Researcher: How does an antibody grip a site where charged arginines sit beside small nonpolar side chains and exposed backbone? Each calls for different chemistry. The target is a deazaflavin-dependent oxidoreductase of the nitroreductase family, from Actinomycetes, and the binder is an Fv.

Target sequence: MFGSPLVGVVNRLFVGLLGAPVLGRFARRGLTRIRYVGRRSGRTVETPVGYRRAGDEIVINVLAPDKKVWWRNFTGDGGPITLLDVDGGRAGYAVAHRDARGRVEVRVRLG

Starting design: VH: QVQLVQSGAEVKKPGASVKVSCKASGYTSTFHYAHWVRQAPGQGLEWMGRILIIFDIKKYAPRLQDRVTMTRDTSTSTVYMELSSLRSEDTAVYYCARMPFLTTAELYWGQGTTVTVSS VL: DVVMTQSPLSLPVTLGQPASISCKSSQSFVDGDGSASVNWFQQRPGQSPRRLIYETSKRDSGVPDRFSGSGSGTDFTLKISRVEAEDVGVYYCMQLIDYSWTFGQGTRLEIK

Predicted starting complex, target first:
């Protein structure tokens, strides 16, 4: 079906990246500003984040989560968020989860 | 600019239900919360609940949660509030409001809908 | 549950004089995106509410500069520098908490 040499090279690199979990996820990363209204303050907040696309979701792995407070807006039942630099601006619903090792992941279901 | 136009006044008997509509005109987005607020004669403002339109996610005031339902029809830019098992103390003006979740700088109100519950 | 308490509940004022309305929240909110804030609304007789102030001190579109808001923590104030006849009505503070609204009980402003 795809007989071009470029497709073959991409497939081998893609398989290699999948075998290297960190490197594979890095290859799908982007940067965006997020905007939201603070659920306790009622104020508009904007901050830059790195993200990756995971199917129909956006995933933000929060670096140094104990030194950042923005993700706490999305704990529990979560809340609405805007990804200003994803697809020219996308609205979503974000939920933060902290694992047993203290790592924080914010998953955004796009609307 | 955005305008919110609510359905007309209603007279209901105790035990009935009422469904109030709130249609947005002008350029509108589904990236809004719609809120419902009521005001009984001579009383203050009472928040009834909200719906996050794009995701159909709702939260109701605890006093009303067993009797209130909020819905939306995105194709007509309309939100609805239905209050069941009406009592005389539900006599009030019912307001809709819309607020973007992108910013707090915008807030739009409907004109209000008078609901009278009398035997 | 958060309760917003206004004082005074009735405020007679002489035309041209200043007016001040207090609003206290039963809980102090501080999060990493900023300090707590309130909204102020005016409701003239027979009309829908109109927002005057959002985020504690920002005037909404078309609101005269004689209206100002201030405060922090649990204590918030709406001031009218010179009361005019059209300012008659009921004033409500409101806090947006968890994207839900909590109103104060209202302050009725009247001209003496």
């Amino acid at each position: 079906m795809f007989g071009s040499p470029l497709v073959g090279v991409v497939n081998r690199l893609f398989v290699g990246l999948l075998g290297a979990p960190v490197l594979g996820r890095f290859a799908r990363r982007g940067l965006t500003r997020i905007r939201y209204v603070g659920r306790r303050s009622g104020r508009t907040v904007e901050t830059p984040v790195g993200y990756r696309r995971a199917g129909d979701e956006i995933v933000i792995n929060v670096l140094a989560p104990d030194k950042k407070v923005w993700w706490r807006n999305f704990t529990g039942d979560g809340g609405p968020i805007t990804l200003l630099d994803v697809d020219g601006g996308r609205a979503g619903y974000a939920v933060a989860h902290r694992d047993a090792r203290g790592r924080v992941e914010v998953r955004v279901r796009l609307g | 600019q955005v305008q919110l136009v609510q359905s007309g006044a209603e007279v209901k008997k105790p035990g009935a239900s009422v469904k109030v509509s709130c249609k947005a005109s002008g350029y509108t987005s589904t990236f809004h919360y719609a809120h419902w607020v009521r005001q009984a004669p001579g009383q203050g403002l009472e928040w009834m609940g909200r719906i996050l339109i794009i995701f159909d996610i709702k939260k109701y005031a605890p006093r009303l949660q067993d009797r209130v339902t909020m819905t939306r029809d995105t194709s007509t830019s309309t939100v609805y509030m239905e209050l069941s098992s009406l009592r005389s103390e539900d006599t009030a003006v019912y307001y809709c409001a819309r607020m973007p979740f992108l910013t707090t700088a915008e807030l739009y109100w409907g004109q209000g809908t008078t609901v009278t519950v009398s035997s | 549950d958060v309760v917003m308490t206004q004082s005074p509940l009735s405020l007679p004022v002489t035309l041209g004089q200043p007016a001040s309305i207090s609003c206290k929240s039963s809980q102090s909110f501080v999060d990493g995106d900023g300090s707590a804030s309130v909204n102020w609304f005016q409701q003239r007789p027979g009309q829908s509410p109109r927002r005057l102030i959002y985020e504690t001190s920002k005037r909404d579109s078309g609101v005269p500069d004689r209206f100002s808001g201030s405060g922090s923590g649990t204590d918030f104030t709406l001031k009218i520098s010179r009361v005019e006849a059209e300012d008659v009505g009921v004033y409500y503070c409101m806090q947006l908490i968890d994207y839900s609204w909590t109103f104060g009980q209202g302050t009725r402003l009247e001209i003496k």

Modeller: Nothing here is measured in a lab: the structures are predicted, and each effect is judged from a computed interface score. Numbering runs sequentially along each chain. Binder residues carry VH or VL, and unprefixed residues belong to the target.

At the start, VL mainly holds the stretch from V37 to V45, including R39, R40 and R43. VH covers the strand surface around P80, A91 and Y93, and its CDR-H3 reaches R35 and T82.

Researcher: The first step is VL G32→P, in CDR-L1. What happens?

Modeller: It is predicted to be tolerated, with no gain. Glycine only grazes the helix residue V69, whereas proline rests against it, and VL D31 picks up contact with S41. The added contact makes no evident difference, so the starting design remains the running best.

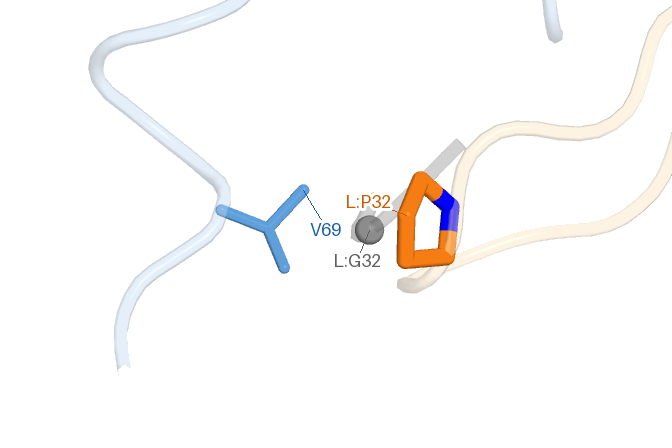
VL G32→P beside target V69, with the old side chain gray, the new one orange and target residues blue. Each close-up shows one of several predicted models, with close polar atoms joined by dashes; a bond that most other predictions lack is treated as absent in the text.

Researcher: What about VH I54→Q + VL G34→Q + VL S37→D?

Modeller: Predicted affinity is about unchanged. VL D37 forms a salt bridge with R43 but gives up the serine side chain's hydrogen bond to the S41 backbone. VL Q34 also meets R43, while VH Q54 largely lets go of G111. Hydrogen bonds from VL A36 to R43, and from VH T104 and VL E55 to T44, disappear. The gains and losses may cancel, and none of these mutations is kept.

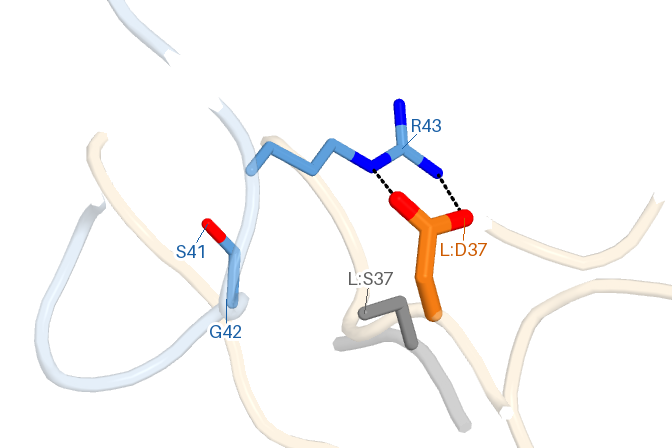
VL S37→D with target S41, G42 and R43.

Researcher: How does VH Y33→F + VL G34→S + VL S35→E fare?

Modeller: This is a better predicted binder and becomes the running best. In CDR-H1, VH F33 lies against P80 as the tyrosine does, so that contact needs no hydroxyl. VL S34 has no stable contact with the target. VL E35 keeps the backbone hydrogen bond to R43 and also leans against that arginine. An acidic side chain plausibly suits this positive neighbourhood, but the mutations arrive together, so none can take the credit alone.

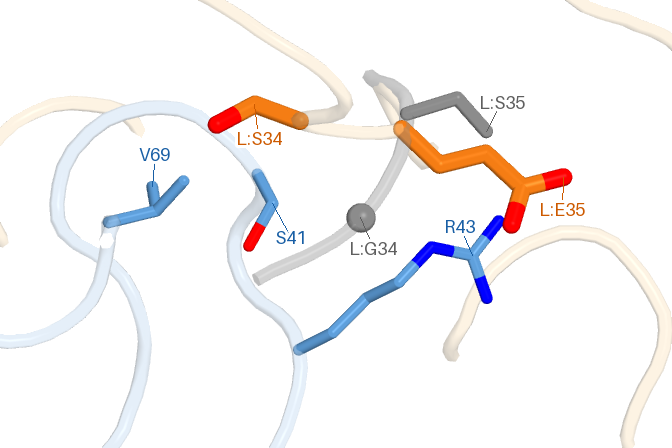
VL S35→E + VL G34→S with target S41, R43 and V69.

Researcher: From there, what does VL E35→D + VL A36→S + VL I97→V do?

Modeller: It is level by the score, so the running best stands. VL positions 35 and 36 both keep their hydrogen bonds to R43, understandably, since these come from the binder's backbone. The shorter aspartate no longer lies along R43, and valine in CDR-L3 only brushes R40, where isoleucine sits snugly. That packing appears dispensable here.

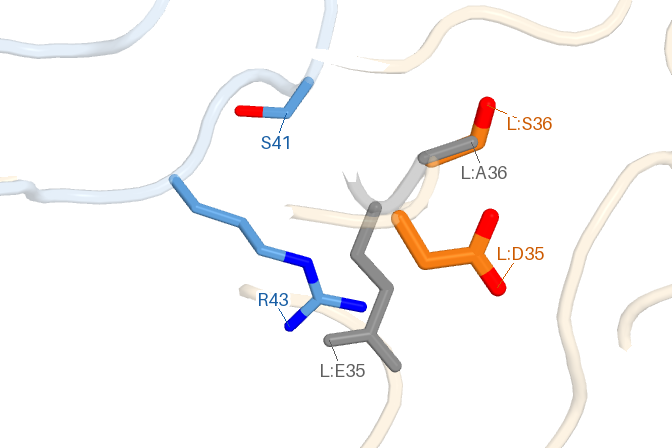
VL E35→D + VL A36→S near target S41 and R43.

Researcher: And VL F29→E + VL A36→S + VL S37→Q?

Modeller: That combination is predicted to impair binding and is dropped. The VL F29 ring lies against R40, but glutamate hardly reaches it despite the complementary charge. VL Q37 retains the backbone pairing with S41 while losing serine's side-chain hydrogen bond. Backbone hydrogen bonds to R43 vanish from VL positions 35, 36 and 55, as does the one from VH T104 to T44.

Since VL A36→S is tolerated in the previous combination, suspicion falls more on the other two mutations, which may disturb how CDR-L1 sits on the target.

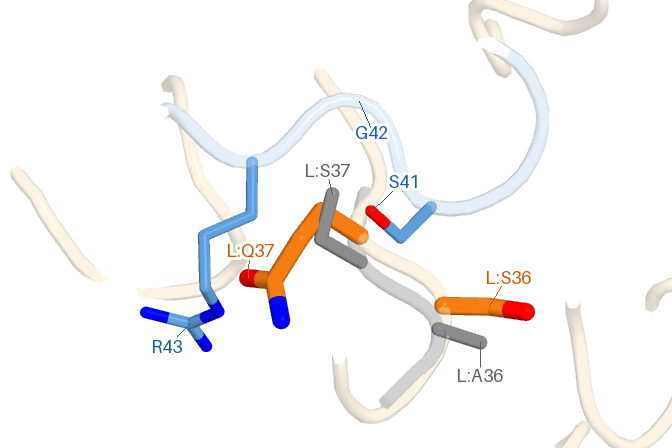
VL S37→Q + VL A36→S alongside target S41, G42 and R43.

Researcher: What does VL E35→S do alone?

Modeller: Predicted binding stays about the same. Serine preserves the backbone hydrogen bond to R43 and swaps glutamate's packing for a side-chain hydrogen bond. Because this restores the starting residue without clear cost, glutamate alone is unlikely to explain the earlier gain. The running best keeps VL E35.

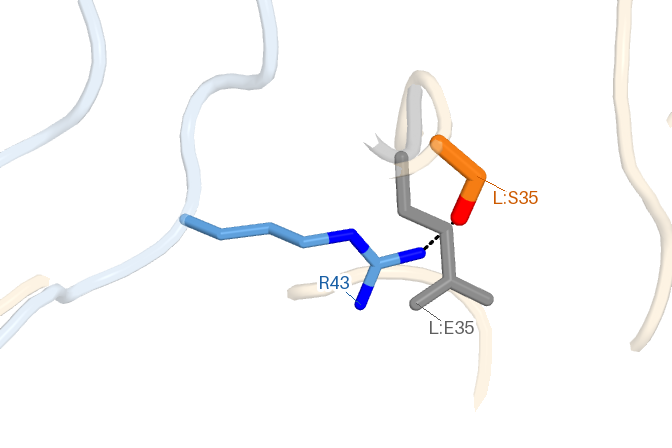
VL E35→S next to target R43.

Researcher: What is the effect of VH F31→N, in CDR-H1?

Modeller: Predicted affinity increases, and this mutation is carried forward. Phenylalanine presses on A91, whereas asparagine scarcely meets it, and VL E55 also loses a backbone hydrogen bond to R43. The contacts do not explain the gain. Perhaps a smaller polar residue is easier to accommodate here than a bulky ring.

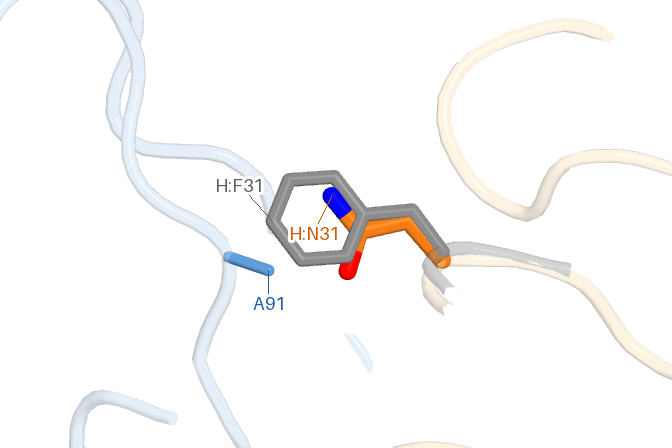
VH F31→N beside target A91.

Researcher: How about VH I54→H + VH F55→D + VL G32→Q?

Modeller: This is a poorer predicted binder, so the running best is unchanged. In CDR-H2, VH F55 spans G92, Y93 and G111, while aspartate reaches only Y93. VH H54 still contacts G111 and VL Q32 settles against V69, but VL Y99 loses both its packing and its hydrogen bond at V37.

Replacing a broad aromatic face with a small charged group on an uncharged patch is the likeliest cause. The other two positions tolerate different substitutions in earlier steps, though nothing isolates VH F55→D.

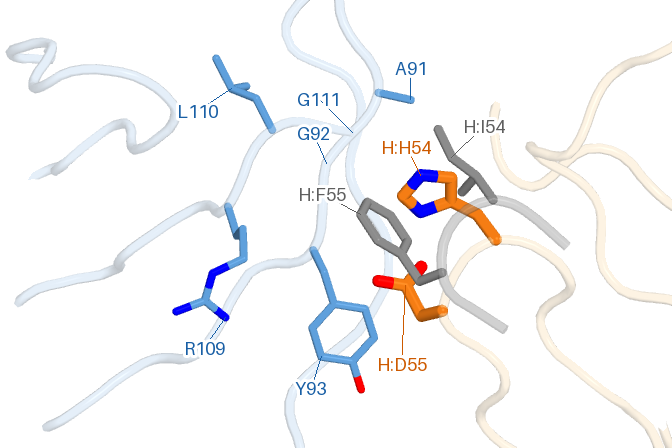
VH F55→D + VH I54→H with target A91 to Y93 and R109 to G111.

Researcher: What happens with VH L102→D, in CDR-H3?

Modeller: It is predicted to improve binding and joins the running best. Leucine simply rests on the strand residues R35 and T82. Aspartate keeps both contacts and adds a salt bridge to R35 and a hydrogen bond to T82. The carboxylate seems to satisfy polar groups that leucine can only cover, and the gain comes even though VH I54 loses its packing on G111.

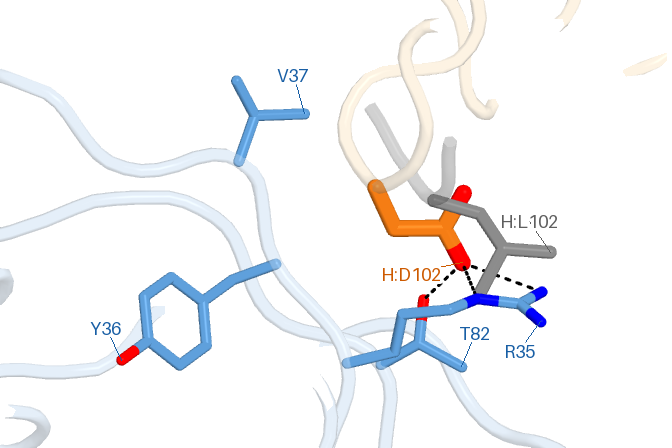
VH L102→D with target R35, Y36, V37 and T82, the old binder laid onto the new pose.

Researcher: And VL E35→H?

Modeller: The predicted effect is neutral, and glutamate stays. In the current running best, VL E35 holds R43 only through its backbone. Histidine keeps that bond and adds side-chain contact with the arginine, which again suggests that this position needs no negative charge.

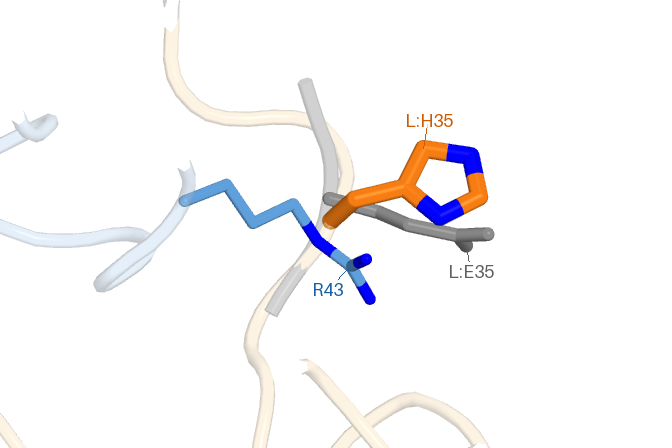
VL E35→H beside target R43.

Researcher: What does VL G32→D give?

Modeller: A tie by the score, so it is not retained. Like glycine, aspartate merely skims V69, and its charge finds no partner on the target.

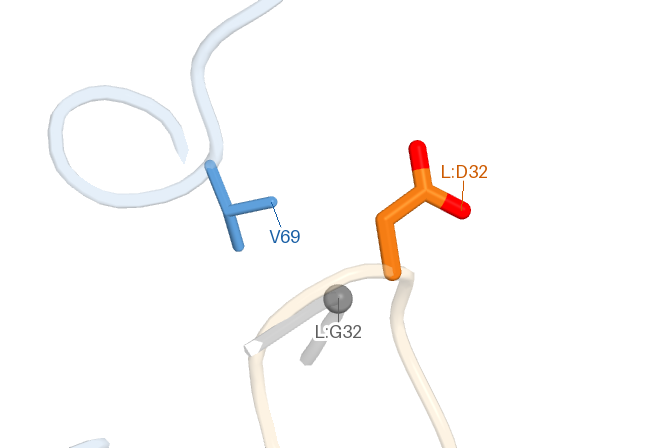
VL G32→D near target V69.

Researcher: How does VH T103→S compare?

Modeller: It is predicted to be tolerated, without displacing the running best. Either residue at this CDR-H3 position makes only glancing contact with V37 and T44, so threonine's extra methyl probably contributes little.

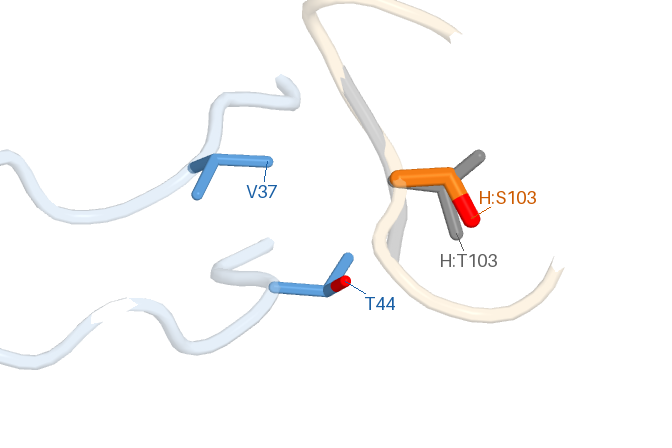
VH T103→S with target V37 and T44.

Researcher: What about VL E35→D by itself?

Modeller: Predicted affinity holds steady, and the running best stays. Shortening the acidic side chain leaves the backbone hydrogen bond to R43 intact, consistent with the main chain doing the work here.

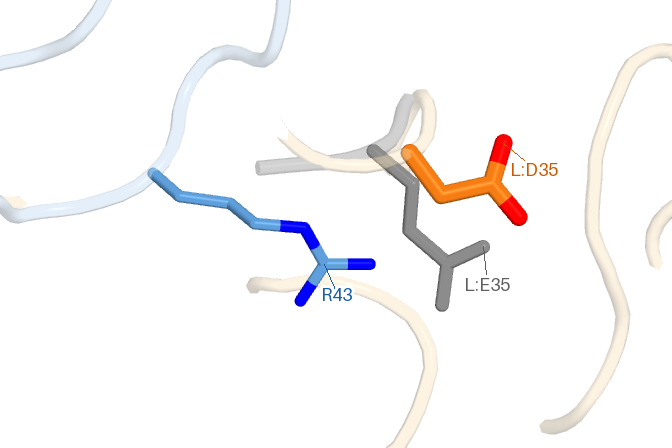
VL E35→D alongside target R43.

Researcher: What comes of VH F101→A + VL G32→D + VL I97→V?

Modeller: It is a comparable predicted binder and is not carried forward. VH F101 covers P80, I81 and A91, while alanine retains only P80. VL D32 has no lasting contact, and VL V97 loosens the contact with R40. Meanwhile, VH N31 gains a hydrogen bond to T82 and packing against A91, and VH I54 returns to G111. These neighbours may compensate for the missing ring.

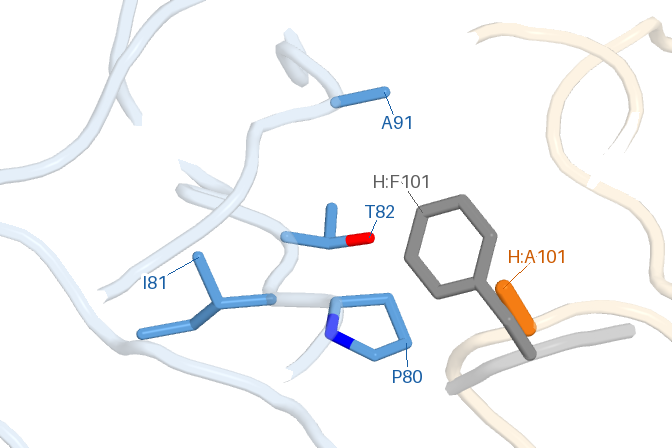
VH F101→A with target P80, I81, T82 and A91.

Researcher: And VL Y99→M, in CDR-L3?

Modeller: Modelled binding changes little, so tyrosine remains. It lies against V37, R39 and P80 and hydrogen bonds to N73 and the V37 backbone. Methionine keeps only the V37 packing, while VH I54 regains G111. The contacts do not readily explain why so much can go at no clear cost.

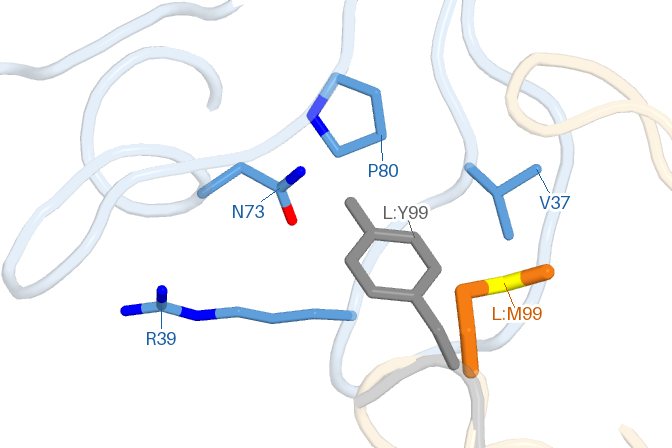
VL Y99→M among target V37, R39, N73 and P80.

Researcher: What does VH N31→F + VH D102→L + VL A36→D do?

Modeller: It is predicted to be strongly damaging and is discarded. VH L102 still touches R35 and T82 but cannot form the salt bridge or hydrogen bond. VH F31 rests on A91 again, and VL D36 preserves the backbone bond to R43. Elsewhere, VH F101 loses I81 and VH T104 loses a hydrogen bond to T44, although VH I54 recovers G111.

Undoing two individually favourable mutations probably accounts for much of the drop. The share due to VL A36→D cannot be separated.

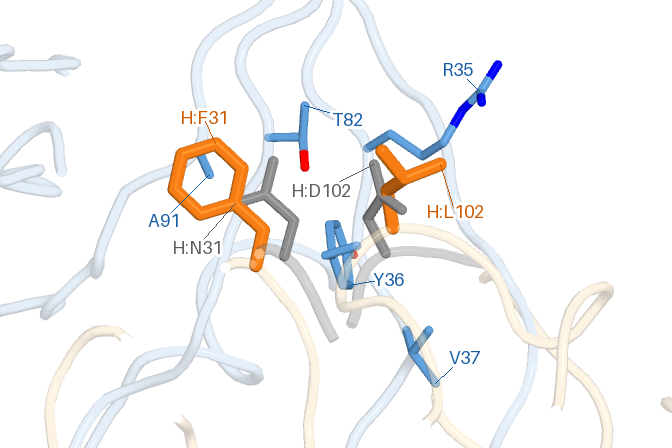
VH D102→L + VH N31→F with target R35, Y36, V37, T82 and A91.

Researcher: Which design is best overall?

Modeller: The one carrying VH F31→N + VH Y33→F + VH L102→D + VL G34→S + VL S35→E. It is far superior to the start by the score, and its interface is predicted with confidence.

Final design: VH: QVQLVQSGAEVKKPGASVKVSCKASGYTSTNHFAHWVRQAPGQGLEWMGRILIIFDIKKYAPRLQDRVTMTRDTSTSTVYMELSSLRSEDTAVYYCARMPFDTTAELYWGQGTTVTVSS VL: DVVMTQSPLSLPVTLGQPASISCKSSQSFVDGDSEASVNWFQQRPGQSPRRLIYETSKRDSGVPDRFSGSGSGTDFTLKISRVEAEDVGVYYCMQLIDYSWTFGQGTRLEIK

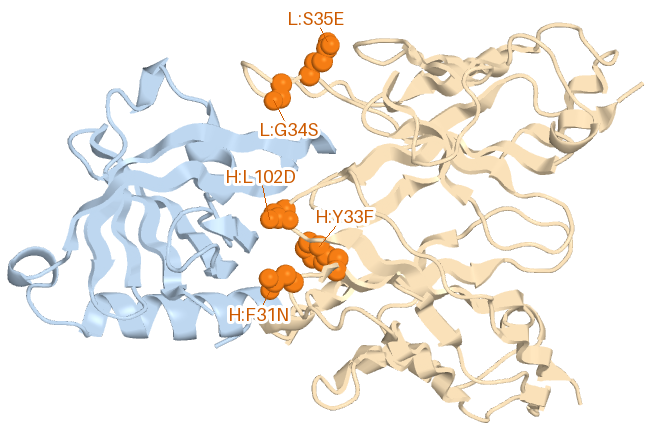
The whole final complex, with the target pale blue, the binder pale orange and side chains that differ from the start as orange spheres.

Researcher: What does this target want from a binder?

Modeller: The predictions favor an acid placed where it has specific partners, most clearly aspartate at VH 102 against R35 and T82. They also prefer asparagine to phenylalanine at VH 31. Each preference rests on a single mutation. Adding negative charge at VL 32 brings no predicted benefit.

Along R39 to T44, the favored design holds a hydrogen-bond network through VL S37, the backbone of VL 35 and 36, VL E55 and VH T104. VL D31 and VL D98 form salt bridges with R40 and R39, respectively. Aromatic rings supply packing: VL F29 on R40, VH F33 on P80, and VH F55 across G92, Y93 and G111.

There is latitude at VL 32 and VL 35, and even the well-connected VH F101 and VL Y99 appear replaceable in the variants tried. The predictions argue against returning to leucine at VH 102 or phenylalanine at VH 31. Less certainly, because the evidence comes from combined mutations, they discourage replacing VH F55 or VL F29 with an acid, or lengthening VL S37 to glutamine.